The target is a heavy-metal-associated domain-containing protein from Bizionia myxarmorum, or possibly one domain of it: MRLTNSLNFNHYIMIDTYTISGMTCSGCKKSVEEALLKLEAIDAVNINLETAEAKITMNKKVEMAILQDALSGSYTISKKEKSHIFKRFKI

The starting binder is an antibody Fv: VH: EVKLVESGGGLVQPGGSLSLSCAASGFTFGDYTMTWVRQPPGKALEWLALIRRKKKRGTTEYSASVKGRFTISRDNSQSILYLQMNALRAEDSATYYCTRLDNGIDALDYWGQGTTLTVSS VL: DIQMTQSPASLSVSVGETVTITCRATKNVYKMLAWYQQKQGRSPQLLVYAADNLADGVPSRFSGSGSGTQFSLRINSLQSEDFGNYYCQHVYGPPYTFGGGTKLEIK

Here is the predicted structure of the unmutated complex.
């Protein structure tokens, strides 16, 4: 959901945690990071291989289907229900 | 007012090189992904390359038609976008546009007037 | 890479008519589709973003529709200033390919 008009969202940050299965090596981590970062709305991806968790920083909401489509068929992404972090500071 | 002004076009022989620049004003340049698009005379628009905004560390993407021959770059302190073009071919003859990607709307919202490159033997 | 097929390539129509231009993507681009207008001798200008949102200053006789792989631009009650070239473009992920264009001419 957009929280502002249709203007530039560069000062708005959404951070959500996801589970990405299928990442079995450090090369897989890099491949997943690169694929997600091709999406213009994604500012950063931080992956913990041991927990299979990805913390994704977005400048606007990105639907789960779009995240899944950006990944190769070997990887499955699902939203972790533990936390939803909104940063509401506007500059 | 957002303004984009391209320069550096001209006449070049095949195999030659040329550098284009685009002066940006009226917005915080480093906050935007910038794009080069070209249009051969009487032909369709062709997306060429992007260089990402500062927060995404200025990573680049290229179309297959120019990858390895063209290099996009930016100077955020001077608000200038560049396109270095090497190994030029006749099919590179076109008007080259500088344009801004607005990631809030996912579109190229501002375009320069274009600069024309002619590659002729 | 995602290819965009735009049709028709050209149209010859009269002022006051309604036209529809279509754009097909080879892969689901969701609503990440823009339309641009280019008048003779001028730079392209954004008309529609996110498939169905009009850019600022665009007359309401223009409308965009579609999602996924099928998109349309409709121009109702065509005006003399509407003649020129129209392009679709996806912005799903690079390369951000354009359609082949539609030339709209006065009959």
């Amino acid at each position: 959901m957009r929280l502002t008009n249709s203007l530039n969202f560069n000062h708005y940050i959404m951070i959500d945690t996801y589970t990405i299965s299928g990442m079995t090596c450090s090369g897989c981590k890099k491949s997943v990071e690169e694929a997600l970062l091709k999406l213009e709305a994604i500012d950063a991806v931080n992956i913990n291989l041991e927990t299979a968790e990805a913390k994704i920083t977005m400048n606007k909401k990105v639907e789960m289907a779009i995240l899944q489509d950006a990944l190769s068929g070997s990887y499955t992404i699902s939203k972790k229900e533990k936390s939803h972090i909104f940063k509401r500071f506007k500059i | 007012e957002v303004k984009l002004v391209e320069s550096g076009g001209g006449l070049v022989q095949p195999g030659g090189s040329l550098s284009l620049s685009c002066a940006a004003s009226g917005f915080t340049f480093g906050d935007y992904t910038m794009t080069w698009v070209r249009q051969p005379p009487g032909k369709a628009l062709e997306w060429l390359a992007l260089i990402r905004r500062k927060k995404k560390r200025g990573t680049t993407e290229y179309s297959a038609s120019v990858k390895g021959r063209f290099t996009i770059s930016r100077d955020n302190s001077q608000s200038i976008l560049y396109l270095q073009m090497n190994a030029l071919r006749a099919e590179d003859s076109a008007t080259y546009y500088c344009t801004r990607l607005d990631n809030g709307i996912d579109a190229l919202d501002y375009w320069g007037q274009g600069t024309t490159l002619t590659v002729s033997s | 890479d995602i290819q965009m097929t735009q049709s028709p390539a050209s149209l010859s129509v009269s002022v006051g008519e309604t036209v529809t231009i279509t754009c097909r993507a080879t892969k689901n681009v969701y609503k990440m589709l823009a339309w641009y207008q280019q008048k003779q001798g001028r730079s392209p200008q954004l008309l529609v973003y996110a498939a169905d949102n009009l850019a600022d200053g665009v007359p309401s006789r223009f409308s965009g529709s579609g999602s996924g792989t099928q998109f349309s631009l409709r121009i109702n009650s065509l005006q003399s200033e509407d003649f020129g070239n129209y392009y679709c473009q996806h912005v799903y992920g690079p390369p951000y390919t354009f359609g082949g264009g539609t030339k709209l001419e006065i009959k």

The site spans a helix and loop from Leu37 to Ile42, Asp43 on a strand, a loop bearing Asn59 and Lys60, and a helix holding Ala65, Ile66, Asp69 and Ala70. Target residues have no prefix, while H: and L: mark the binder's heavy and light chains, each numbered sequentially. All structures and outcomes are computed by comparing predicted interfaces, and none is measured.

## Round 1: H:53 and H:104

H:arginine 53 changes to leucine and H:glycine 104 to phenylalanine. The arginine forms salt bridges with Glu40 and Asp43 and hydrogen-bonds to the Glu40 backbone, while the glycine only grazes Phe9 and Lys60.

The variant is a far poorer predicted binder, with no reliable placement on the target. Removing a positive charge from an acidic patch is a plausible cause, but the bulky new ring could also be responsible.

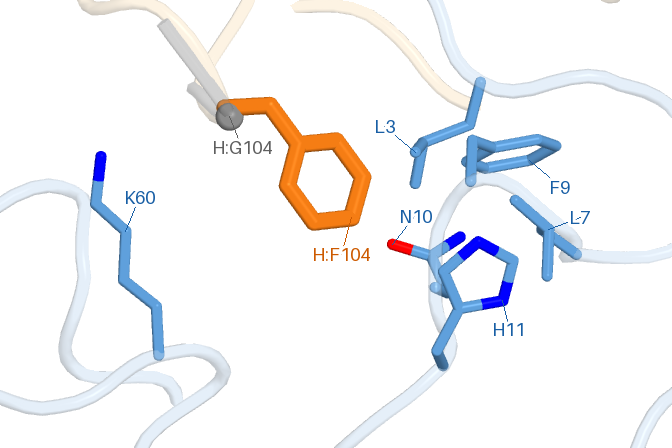
H:glycine 104 to phenylalanine near Phe9, Asn10 and Lys60, with the old side chain gray, the new one orange and target residues blue. These views use one predicted model apiece and draw its polar contacts as dashes; the text follows the consensus of the predictions, so the two can differ.

## Round 2: H:106

H:aspartate 106, which forms a salt bridge with Lys60, changes to serine.

This design is expected to be a weaker binder. Serine hydrogen-bonds to Lys60, H:Asn103 gains a hydrogen bond to Asn59, and H:Lys56 stops packing against Ile42. A neutral hydroxyl apparently cannot replace the attraction between opposite charges.

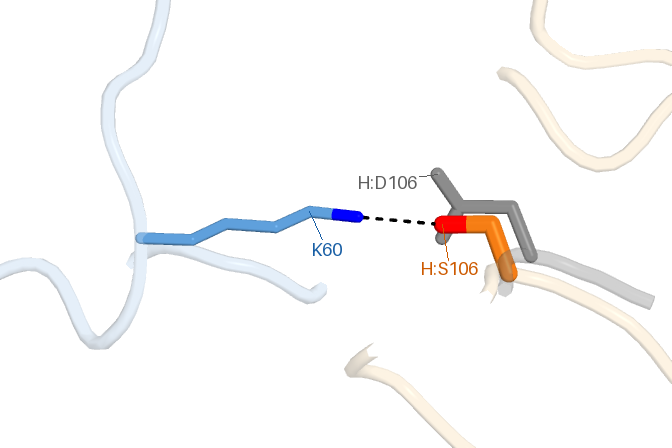
H:aspartate 106 to serine, beside Lys60.

## Round 3: H:56

H:lysine 56 changes to leucine. The lysine hydrogen-bonds to the backbone of Leu37, Leu39 and Ile42 and rests against Ile42.

The result is a far poorer predicted binder, and its position on the target is uncertain. Backbone carbonyls exposed at a helix end suit a positively charged hydrogen-bond donor, a role that leucine cannot fill, which likely explains the loss.

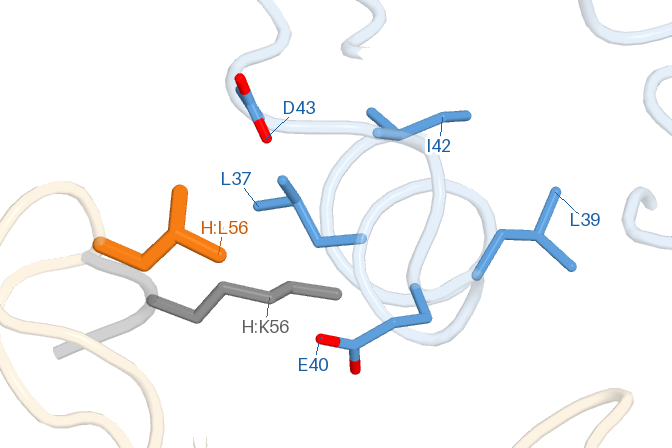
H:lysine 56 to leucine, with Leu37, Leu39 and Ile42.

## Round 4: H:104 and L:30

H:glycine 104 changes to leucine and L:tyrosine 30 to phenylalanine. The glycine has little contact, whereas the tyrosine lies against Ala65, Ile66 and Asp69 and hydrogen-bonds to Asp69 and the Ala65 backbone.

The pair yields a better predicted binder and becomes the running best. In a shifted pose, L:Phe30 keeps the packing, the H:Leu104 backbone hydrogen-bonds to Lys60, and L:Tyr92 gains hydrogen bonds to Asp69 and the Ala70 backbone. These may outweigh the lost hydroxyl, though neither substitution can be credited alone.

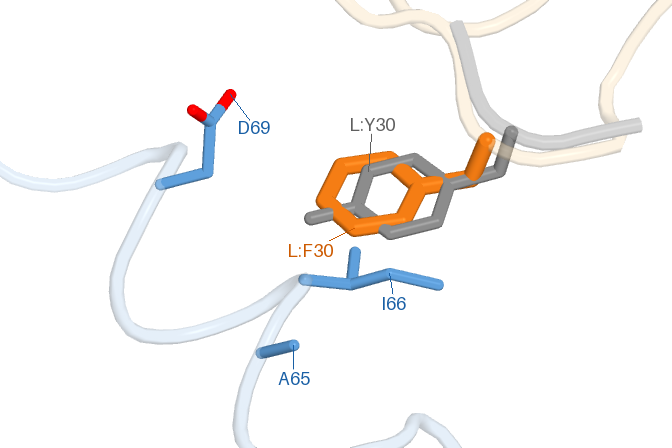
L:tyrosine 30 to phenylalanine, with Ala65, Ile66 and Asp69.

## Round 5: H:31 and L:30

H:aspartate 31, now without a steady contact, changes to threonine, and L:phenylalanine 30, which covers Ala65, Ile66 and Asp69, to arginine.

A much weaker binder is expected. The threonine stays clear of the target. The arginine retains Ile66 and forms a salt bridge with Glu63, but the pose moves and L:Tyr92 loses its bond to Ala70. This helix face may prefer a flat ring to a flexible charge, although an indirect effect of the threonine remains possible.

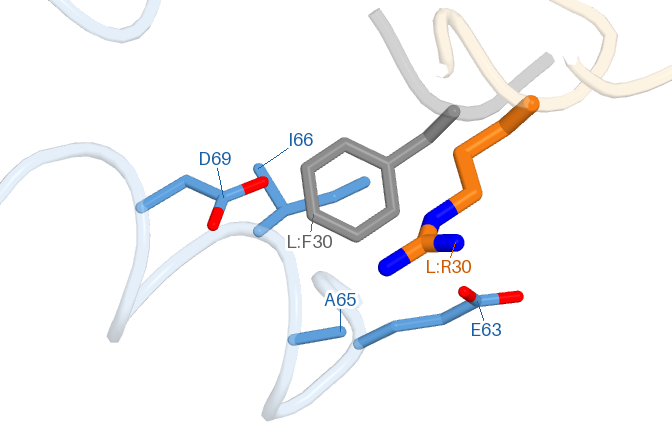
L:phenylalanine 30 to arginine, with Glu63, Ala65, Ile66 and Asp69.

## Round 6: H:55

H:lysine 55, which hydrogen-bonds to His11 in the running best, changes to valine.

Predicted binding is about the same, and the lysine stays. Valine only brushes Asp43, while H:Lys56 settles against that residue as the pose shifts. The bond to His11 seems dispensable.

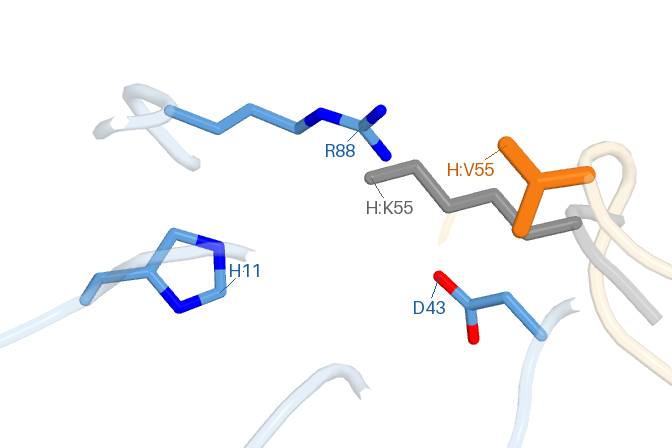
H:lysine 55 to valine, near His11 and Asp43.

## Round 7: H:103 and L:91

H:asparagine 103 changes to serine and L:valine 91 to leucine. The asparagine sits against Glu40 and hydrogen-bonds to Asn59, while the valine has no steady target contact.

The design is expected to be a stronger binder, and both substitutions join the running best. Serine preserves the old contacts and adds a backbone hydrogen bond to Lys60, and H:Lys56 packs against Ile42. The smaller side chain may let the loop sit more snugly, but L:Leu91, though also out of contact, could help indirectly.

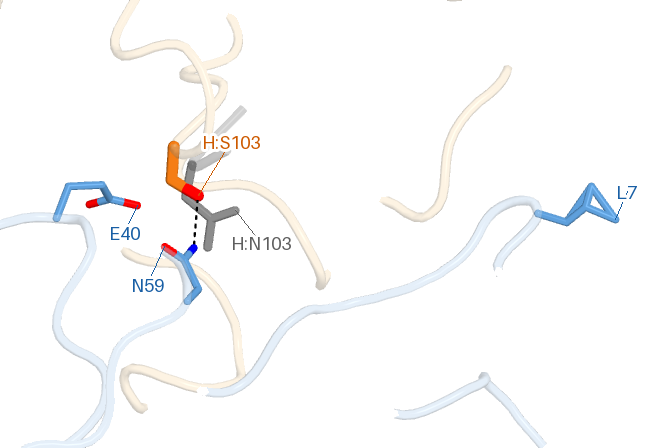
H:asparagine 103 to serine, with Glu40 and Asn59.

## Round 8: L:93

L:glycine 93, which scarcely reaches Lys38, changes to leucine.

This gives a better predicted binder and a new running best. Leucine lies against Lys38 and Leu39. As the pose adjusts, L:Tyr92 packs against Leu39 and Asp69, and L:Met32 against Ile66. A side chain here probably fills empty space and helps seat its neighbors.

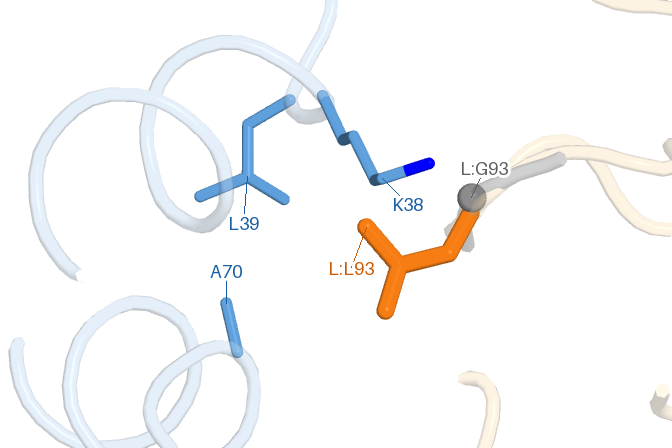
L:glycine 93 to leucine, with Lys38, Leu39 and Ala70.

## Round 9: L:49 and L:93

L:tyrosine 49, a framework residue with no steady contact, changes to glutamine. L:leucine 93, which packs against Lys38 and Leu39, also changes to glutamine.

The variant is an equally good predicted binder, near enough, and the running best stands. L:Gln49 grazes Arg2, and L:Gln93 lightly touches Leu39 and Ala70. Since the looser contact is tolerated, having a side chain at L:93 may matter more than its being hydrophobic.

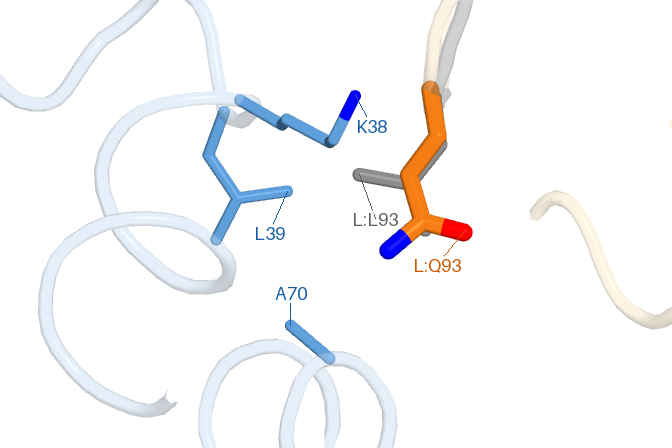
L:leucine 93 to glutamine, with Lys38, Leu39 and Ala70.

## Round 10: H:52 and H:106

H:arginine 52, in light contact with Leu37, Lys38 and Glu40, changes to leucine. H:aspartate 106, the salt-bridge partner of Lys60, changes to serine.

Together they make a far poorer predicted binder. Serine again hydrogen-bonds to Lys60, leucine just reaches Glu40, and a salt bridge between H:Glu61 and Lys38 disappears. The drop exceeds that for serine alone in round 2, suggesting a supporting role for the arginine, although the background has also changed.

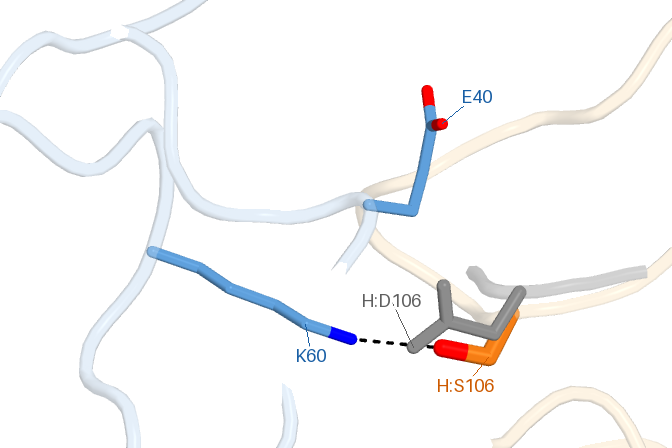
H:aspartate 106 to serine, with Glu40 and Lys60.

## Round 11: H:55 and H:104

H:lysine 55, now grazing Ile13, Asp43 and Lys90, changes to alanine. H:leucine 104, which rests on Asn59 and binds Lys60 through its backbone, changes to glutamine.

Expected binding hardly changes, and neither substitution is kept. Alanine brushes Asp43, and glutamine keeps the Lys60 bond while adding one to the Asn59 backbone. The pose shifts and L:Met32 leaves Ile66. A backbone interaction can survive a change of side chain, which may explain the tolerance at H:104.

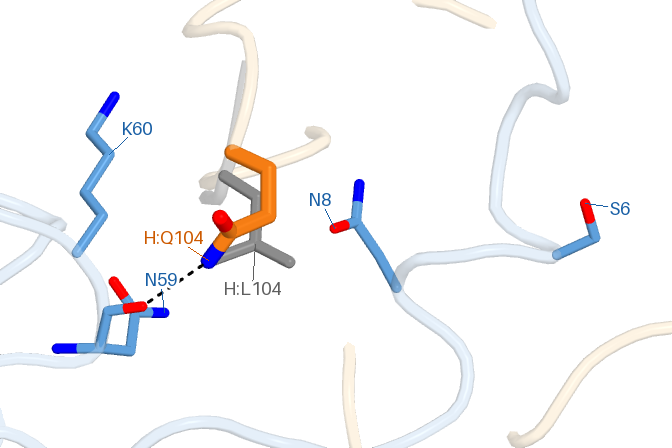
H:leucine 104 to glutamine, with Asn59 and Lys60.

## Round 12: H:32 and H:102

H:tyrosine 32 changes to threonine and H:aspartate 102 to asparagine. Neither original residue touches the target steadily.

The design is neither a better nor a poorer predicted binder, so the running best remains. Threonine stays out of contact and asparagine skims Phe9. In the shifted pose H:Thr33 packs against Glu40 and L:Met32 loses Ile66. Both substituted positions appear peripheral.

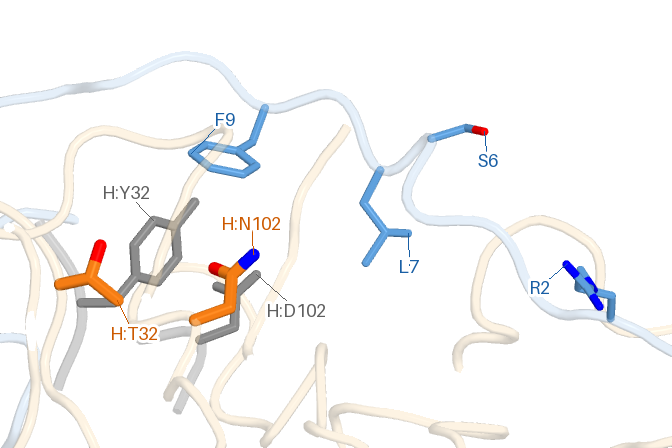
H:aspartate 102 to asparagine and H:tyrosine 32 to threonine, with Arg2, Ser6, Leu7 and Phe9.

## Round 13: L:30 and L:93

L:phenylalanine 30 changes to isoleucine and L:leucine 93 to methionine. The ring covers Ala65, Ile66 and Asp69, and the leucine meets Lys38 and Leu39.

The variant is expected to be a weaker binder. The pose moves, leaving isoleucine against Glu63 and methionine against Leu39, Asp69 and Ala70. Despite some new contacts elsewhere, L:Tyr92 loses its hold on Leu39 and Ala70, and H:Glu61 its salt bridge. As in round 5, losing the ring may unseat the light chain, but methionine could share the blame.

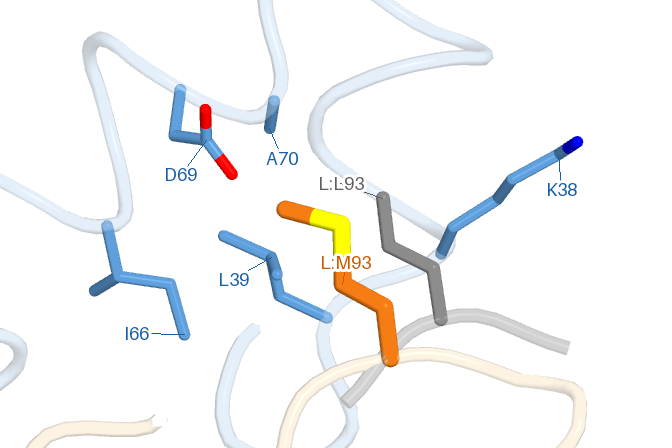
L:leucine 93 to methionine, with Lys38, Leu39, Asp69 and Ala70.

## Round 14: L:93 and L:94

L:leucine 93, which lies against Lys38 and Leu39, reverts to glycine. L:proline 94, at the edge of Lys38, changes to serine.

A poorer predicted binder results. Neither new residue keeps a steady contact, and the shifted pose loses the packing of L:Met32 on Ile66 and L:Tyr92 on Asp69. This largely reverses round 8, and removing proline may loosen the loop further.

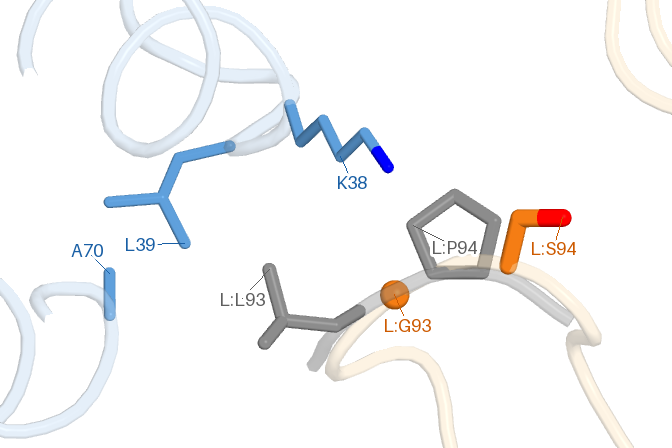
L:leucine 93 to glycine and L:proline 94 to serine, with Lys38, Leu39 and Ala70.

## Round 15: H:104 and H:110

H:leucine 104, which contacts Asn59 and Lys60, changes to threonine. H:tyrosine 110, which packs against and hydrogen-bonds to Arg2, changes to arginine.

Predicted binding stays roughly level, and the running best is retained. Threonine keeps the backbone bond to Lys60, arginine makes no steady contact, and H:Thr33 gains packing against Glu40. The Arg2 contact and the packing on Asn59 both seem expendable.

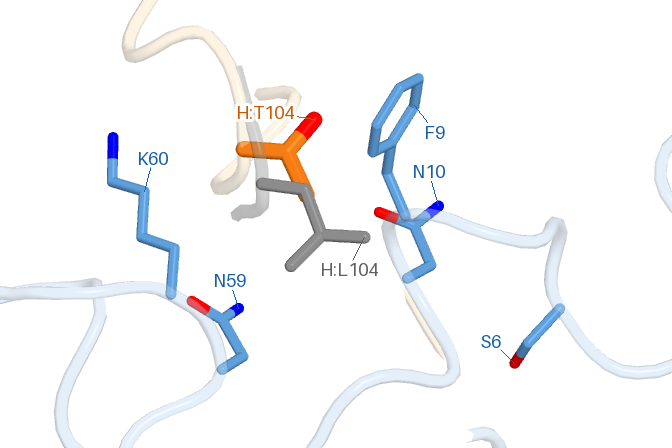
H:leucine 104 to threonine, with Asn59 and Lys60.

## Round 16: H:103 and L:30

H:serine 103 changes to proline and L:phenylalanine 30 back to tyrosine. The serine touches Glu40 and hydrogen-bonds to Asn59 and, through its backbone, Lys60. The phenylalanine covers Ala65, Ile66 and Asp69.

This combination is expected to be a weaker binder. Proline keeps only the Glu40 packing, tyrosine packs against Ala65 and Ile66 without its original hydrogen bonds, and H:Glu61 loses Lys38. Proline lacks a hydroxyl and constrains the backbone, a likely cost, but the tyrosine's share cannot be separated.

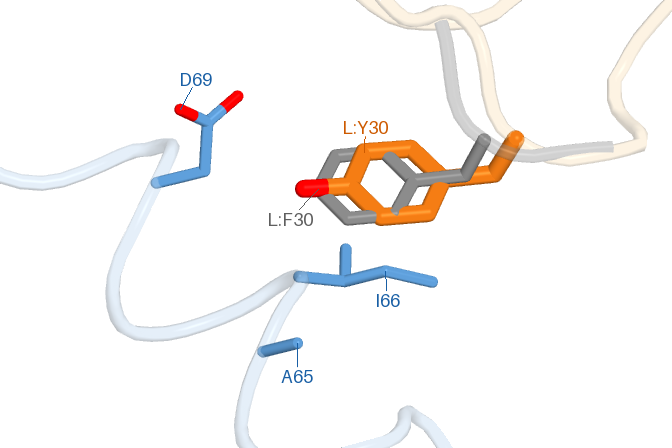
L:phenylalanine 30 to tyrosine, with Ala65, Ile66 and Asp69.

## The best design and what the target favors

The best design overall comes from round 8. It carries H:Ser103, H:Leu104, L:Phe30, L:Leu91 and L:Leu93, has a confidently modelled interface, and is a far better predicted binder than the start.

Its sequence is: VH: EVKLVESGGGLVQPGGSLSLSCAASGFTFGDYTMTWVRQPPGKALEWLALIRRKKKRGTTEYSASVKGRFTISRDNSQSILYLQMNALRAEDSATYYCTRLDSLIDALDYWGQGTTLTVSS VL: DIQMTQSPASLSVSVGETVTITCRATKNVFKMLAWYQQKQGRSPQLLVYAADNLADGVPSRFSGSGSGTQFSLRINSLQSEDFGNYYCQHLYLPPYTFGGGTKLEIK

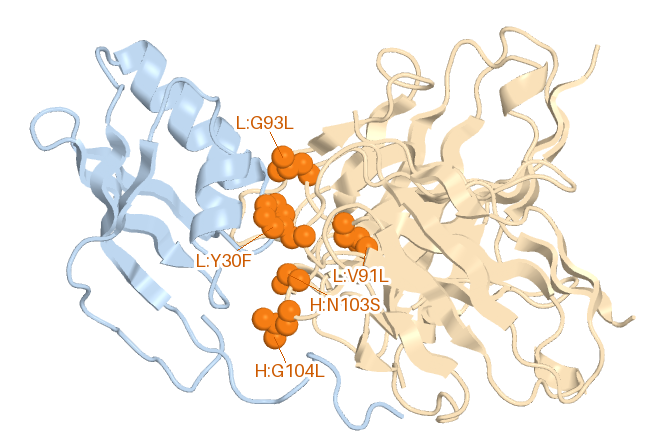
The final complex, with the target pale blue, the binder pale orange and side chains that differ from the start as orange spheres.

The predictions favor a heavy chain that supplies matched charges and hydrogen bonds. Single substitutions support lysine at H:56, facing the backbone of Leu37, Leu39 and Ile42, and aspartate at H:106, facing Lys60. Paired substitutions suggest keeping arginine at H:53, opposite Glu40 and Asp43, and at H:52 beside it. A small polar residue at H:103 suits Asn59, while H:104 reaches Lys60 through its backbone and accepts leucine, glutamine or threonine.

From the light chain, the predictions favor close packing: phenylalanine at L:30 over Ala65, Ile66 and Asp69, and a side chain such as leucine or glutamine at L:93 near Leu39, with L:Tyr92 bonding to Asp69 and Ala70. H:55 tolerates change, as H:32, H:102, H:110 and L:49 appear to.

The changes to avoid, on these predictions, are neutralizing the central charges and leaving glycine at L:93. Proline at H:103 and a nonaromatic residue at L:30 also look unfavorable, though each appears only alongside another substitution.